The target is a transcriptional antiterminator from the Pseudomonas aeruginosa group.

Target sequence: MDGYRPIACDLHDYLEIACLYRYRLRLELDGDLCFEAEARTTLIQADQPGGDKAEYLEVEVDGATRLLRLDRLQSITALTEGALFRHVRLR

Starting nanobody, numbered sequentially: QVQLVESGGGLVQAGDSLTLSCAASGRSFSDYAMGWFRQHPGKEREFVASILPLFGVPYYADSVKGRFTISRDDVKNMVYLQMNSLKPEDTAVYYCAAARRGGRYITAEYYDYWGQGTQVTVSS

All structures and binding effects described here are computed predictions rather than measurements.

## Variant 1: F55L and G103R

Q: The binder's Phe55, in CDR2, rests against target Tyr14, while Gly103, in CDR3, grazes target His12 and Glu16. What do F55L and G103R do?

A: They are predicted to weaken binding, so the starting design remains the template, the running best. No reliable binding arrangement emerges. Losing the aromatic ring or crowding the glycine site could be responsible.

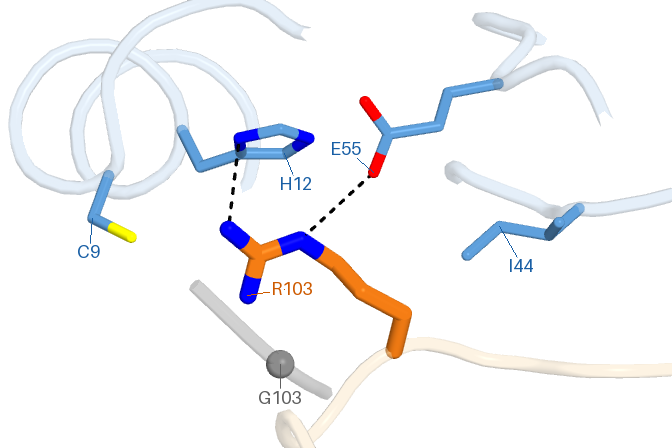
G103R near target Cys9, His12, Ile44 and Glu55, with the old residue gray, the new orange and the target blue. Throughout, dashed lines are the polar contacts of just the one model drawn; the text goes by what most predictions agree on, which may be fewer bonds.

## Variant 2: L52M and G102H

Q: Binder Leu52 contacts target Ile17, and binder Gly102 brushes target Cys9, His12 and Asp13. How do L52M and G102H fare?

A: The variant ranks lower and cannot be placed confidently on the target. Flexible methionine or the bulky histidine ring may fit poorly.

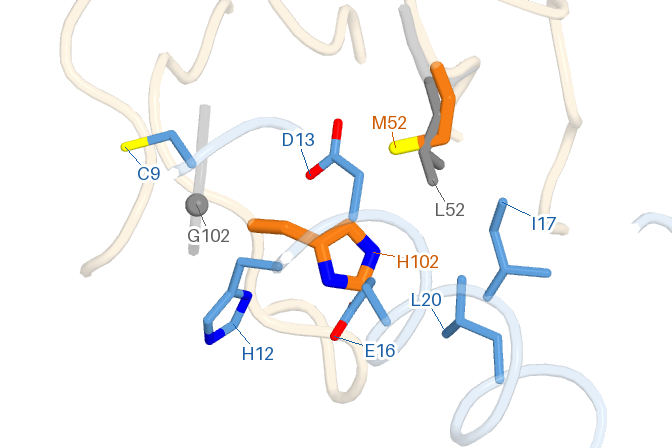
L52M and G102H overlaid on the template's pose, near target Cys9, His12, Asp13 and Ile17.

## Variant 3: R101I and R104Y

Q: In CDR3, Arg101 lies against target Cys9 and Arg104 hydrogen-bonds to target Thr41. What follows from R101I and R104Y?

A: The pair is predicted to be damaging, and its contacts are uncertain. Removing positive charge plausibly costs attraction to this acidic part of the target.

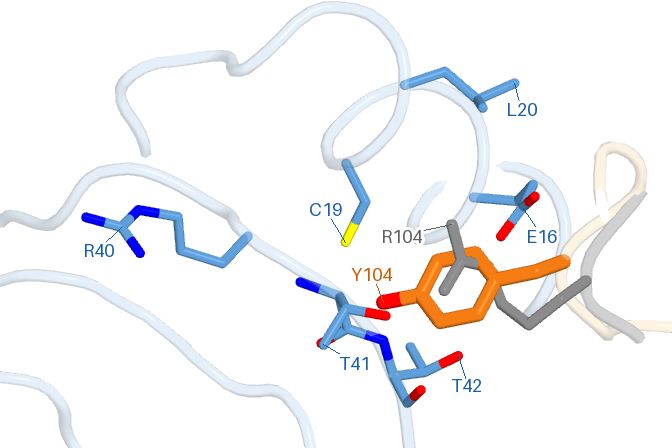
R104Y overlaid on the template's pose, near target Glu16, Thr41 and Thr42.

## Variant 4: L54F and P58A

Q: Binder Leu54 nestles against target Asp13, Tyr14 and Ile17, and binder Pro58 makes a backbone hydrogen bond to target Tyr21. What about L54F with P58A?

A: They are predicted to be tolerated, and the template stays. The binder shifts: Phe54 meets target Asp10 and Asp13, with a backbone hydrogen bond to the latter, and binder Ala33 and Pro53 reach target Cys9. Binder positions 57 to 59 lose contacts with target Ile17, Leu20 and Tyr21, so gains and losses may cancel.

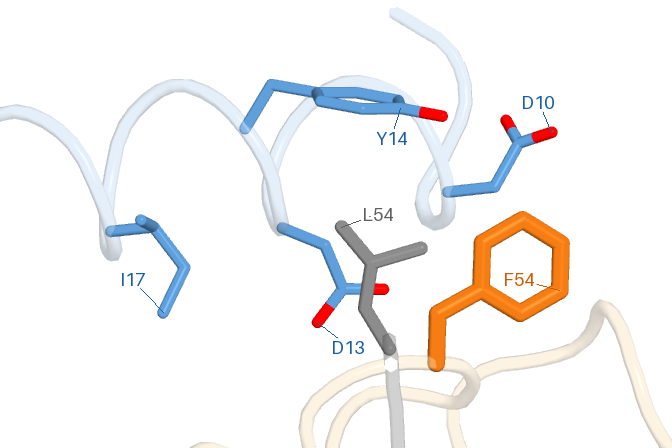
L54F beside target Asp10, Asp13, Tyr14 and Ile17.

## Variant 5: P53S and L54T

Q: Binder Pro53 only skims target Asp13, next to Leu54 on the target's helix. How do the polar replacements P53S and L54T compare?

A: They are predicted to impair binding, with no dependable placement. Serine may loosen the loop, and threonine offers less nonpolar surface than leucine.

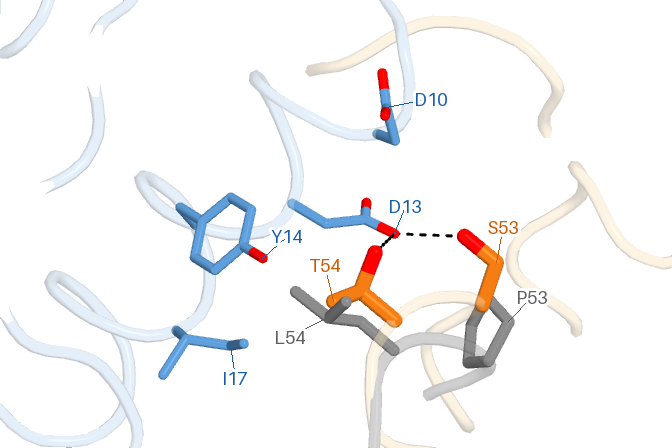
P53S and L54T beside target Asp10, Asp13, Tyr14 and Ile17.

## Variant 6: L54F and R101Q

Q: Suppose L54F, at the contact with target Asp13, Tyr14 and Ile17, comes with R101Q, replacing the arginine beside target Cys9. What then?

A: This combination ranks lower, and its geometry is unresolved. Since L54F is tolerated alongside P58A, suspicion falls on the lost charge, though neither mutation is isolated.

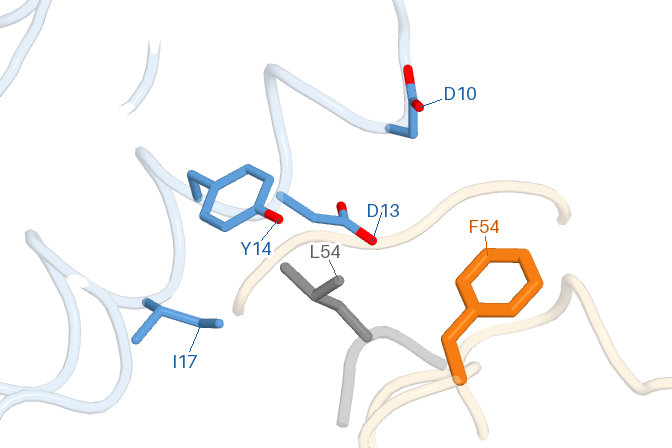
L54F overlaid on the template's pose, near target Asp10, Asp13, Tyr14 and Ile17.

## Variant 7: L54M and P58F

Q: L54M alters the same helix contact, while P58F replaces the proline whose backbone bonds to target Tyr21. Where does this variant land?

A: It is predicted to be harmful, and no convincing complex forms. A more flexible side chain at 54, or a large ring replacing rigid proline, might unsettle CDR2.

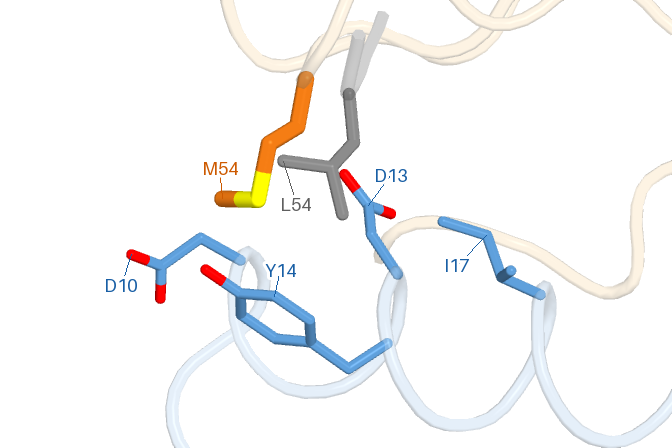
L54M beside target Asp10, Asp13, Tyr14 and Ile17.

## Variant 8: Y59F

Q: Binder Tyr59 leans on target Leu20 and Tyr21. Does removing its hydroxyl through Y59F matter?

A: The mutation is predicted to be harmless, leaving the template unchanged. Phe59 touches target Glu16 and Leu20, and the hydroxyl appears dispensable.

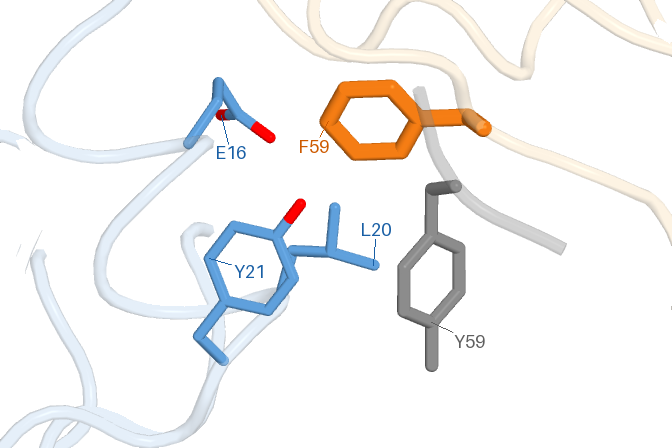
Y59F beside target Glu16, Leu20 and Tyr21.

## Variant 9: F55S

Q: What happens when F55S alone replaces the binder ring lying against target Tyr14?

A: Predicted binding weakens, and the binder finds no clear position. Small, polar serine probably cannot replace the ring's hydrophobic contact.

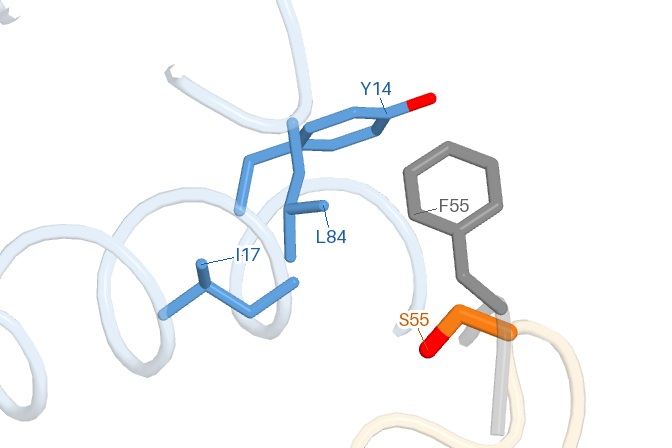
F55S overlaid on the template's pose, near target Tyr14, Ile17 and Leu84.

## Variant 10: Y59I and T107L

Q: Binder Tyr59 contacts target Leu20 and Tyr21, whereas Thr107 in CDR3 has no consistent target partner. What do Y59I and T107L bring?

A: They are predicted to be advantageous, and both enter the template. Ile59 keeps the contact with target Leu20, while Leu107 makes no lasting one. An aliphatic side chain may suit that leucine, but either mutation could supply the gain.

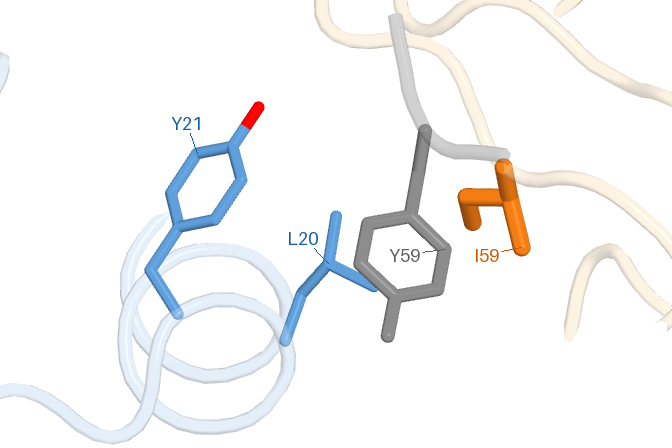
Y59I beside target Leu20 and Tyr21.

## Variant 11: Y105W

Q: Tyr105 in CDR3 presses against target Asp13 and hydrogen-bonds to it. How does Y105W compare?

A: It ranks lower, without a trustworthy placement. Tryptophan is bulkier and lacks the hydroxyl, so it probably cannot reproduce tyrosine's bonding geometry.

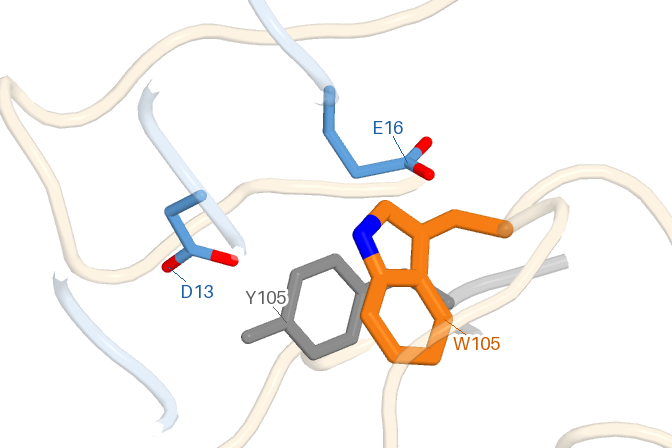
Y105W beside target Asp13 and Glu16.

## Variant 12: G56N and G102Q

Q: Binder Gly56 makes no stable target contact, and binder Gly102 lightly touches target Cys9, His12 and Asp13. What comes of adding side chains through G56N and G102Q?

A: The pair is predicted to strengthen binding and is carried forward. Asn56 still lacks a partner, and Gln102 only grazes target Cys9, His12 and Glu55. Binder Arg104, however, gains a salt bridge to target Glu55, a backbone hydrogen bond to Glu16 and contact with Ile44. The benefit may be indirect, arising from loop shape.

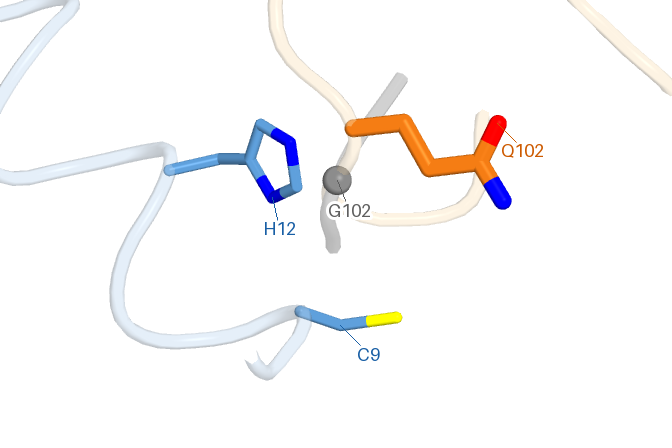
G102Q beside target Cys9 and His12.

## Variant 13: R101V and R104T

Q: Binder Arg101 now forms a salt bridge with target Asp13 and also contacts Cys9, Asp10 and His12. Binder Arg104 engages target Glu16, Thr42, Ile44 and Glu55. What do R101V and R104T do?

A: They are predicted to be severely damaging, leaving no credible arrangement. Short, neutral side chains cannot form salt bridges, which likely explains the drop.

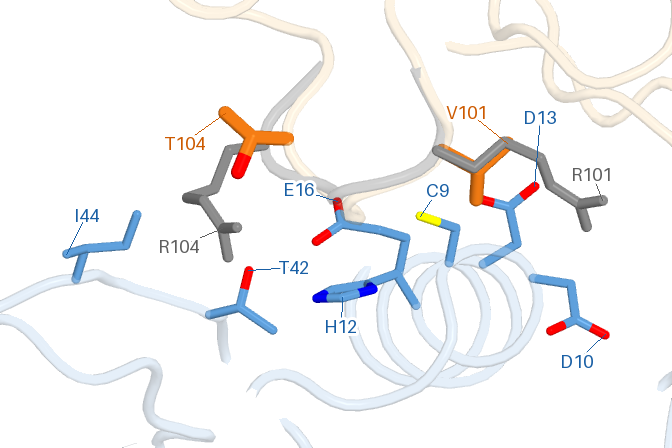
R101V and R104T overlaid on the template's pose, near target Asp10, Asp13, Glu16, Thr42 and Ile44.

## Variant 14: L54I

Q: Binder Leu54 still sits against target Asp13, Tyr14 and Ile17. Does moving its branch point through L54I matter?

A: The mutation is predicted to impair binding. Ile54 touches the same residues, so the contacts do not explain the loss.

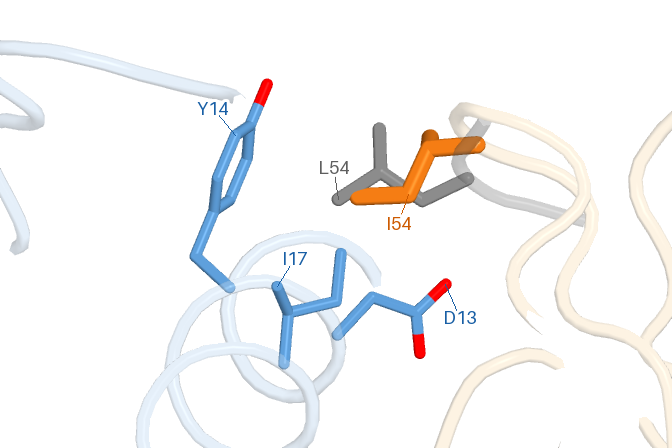
L54I beside target Asp13, Tyr14 and Ile17.

## Variant 15: L52I

Q: In the current template, Leu52 rests on target Asp13. What does the same exchange, L52I, do here?

A: It is predicted to improve binding and joins the template. Ile52 reaches target Asp13, Glu16 and Ile17. Binder Leu54 gains a backbone hydrogen bond to target Asp13, while binder Arg101 loses its packing there but keeps the salt bridge. Branching nearer the backbone may seat this position more snugly on the helix.

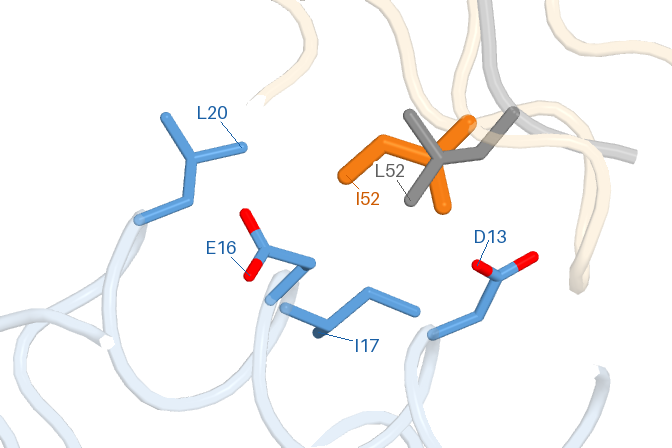
L52I beside target Asp13, Glu16, Ile17 and Leu20.

## Variant 16: F55M and G103N

Q: Binder Phe55 now covers target Tyr14, Ile17 and Leu84, while binder Gly103 skims target His12 and Glu16. How do F55M and G103N fare?

A: The variant ranks far lower. Met55 retains only target Leu84. Asn103 touches and hydrogen-bonds to target His12, but binder Arg104 loses its links to target Glu16, Ile44 and Glu55. The new bond apparently cannot repay these losses.

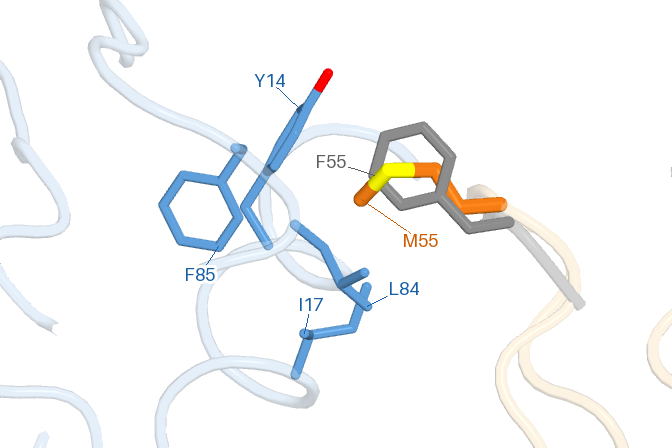
F55M beside target Tyr14, Ile17, Leu84 and Phe85.

## Variant 17: I52T and Y105F

Q: Binder Ile52 contacts target Asp13, Glu16 and Ile17, and binder Tyr105 touches the same acidic pair, hydrogen-bonding to Asp13. What follows from I52T and Y105F?

A: Binding is predicted to weaken greatly, with no reliable placement. Threonine reduces nonpolar surface and phenylalanine lacks the bonding hydroxyl, so both may contribute.

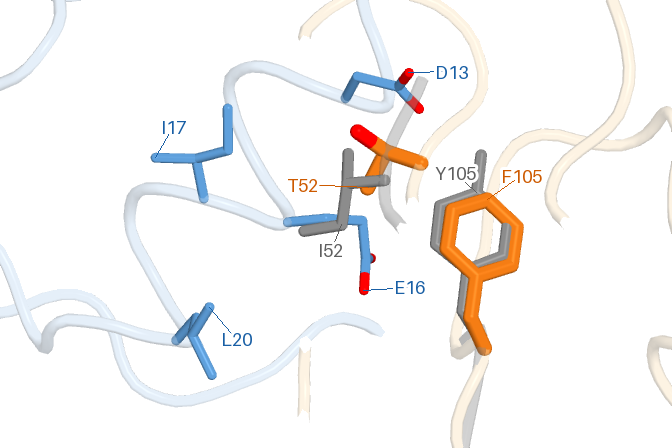
I52T and Y105F overlaid on the template's pose, near target Asp13, Glu16, Ile17 and Leu20.

## What the predictions favor

The best design is variant 15, carrying L52I, G56N, Y59I, G102Q and T107L. It ranks far higher than the start, and its interface is predicted with moderate confidence.

Final sequence: QVQLVESGGGLVQAGDSLTLSCAASGRSFSDYAMGWFRQHPGKEREFVASIIPLFNVPIYADSVKGRFTISRDDVKNMVYLQMNSLKPEDTAVYYCAAARRQGRYILAEYYDYWGQGTQVTVSS

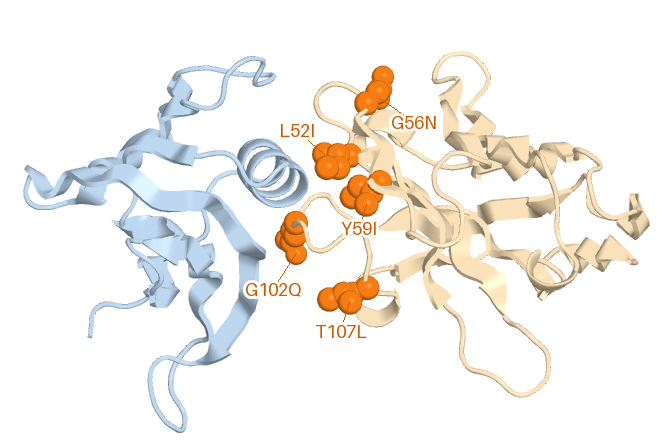
The final complex, with the target pale blue, the binder pale orange and mutated side chains as orange spheres.

The predictions favor a hydrophobic CDR2 face along the target helix bearing Tyr14, Ile17, Leu20 and Tyr21. On the binder, that means isoleucine at 52, leucine at 54, phenylalanine at 55, valine at 57 and a nonpolar residue at 59, which need not be aromatic. Shape matters too, since isoleucine is preferred over leucine at 52 but not at 54.

In CDR3, they favor partners for the target's acids: binder Arg101 and Tyr105 for target Asp13, and binder Arg104 for target Glu55. Binder Asn56, Gln102 and Leu107 accompany gains, though their separate contributions are unknown.

The predictions argue against shrinking binder Phe55 or replacing Tyr105. On the evidence of paired mutations, they also disfavor neutralizing the arginines, placing polar residues at 52 or 54, and adding a side chain at Gly103.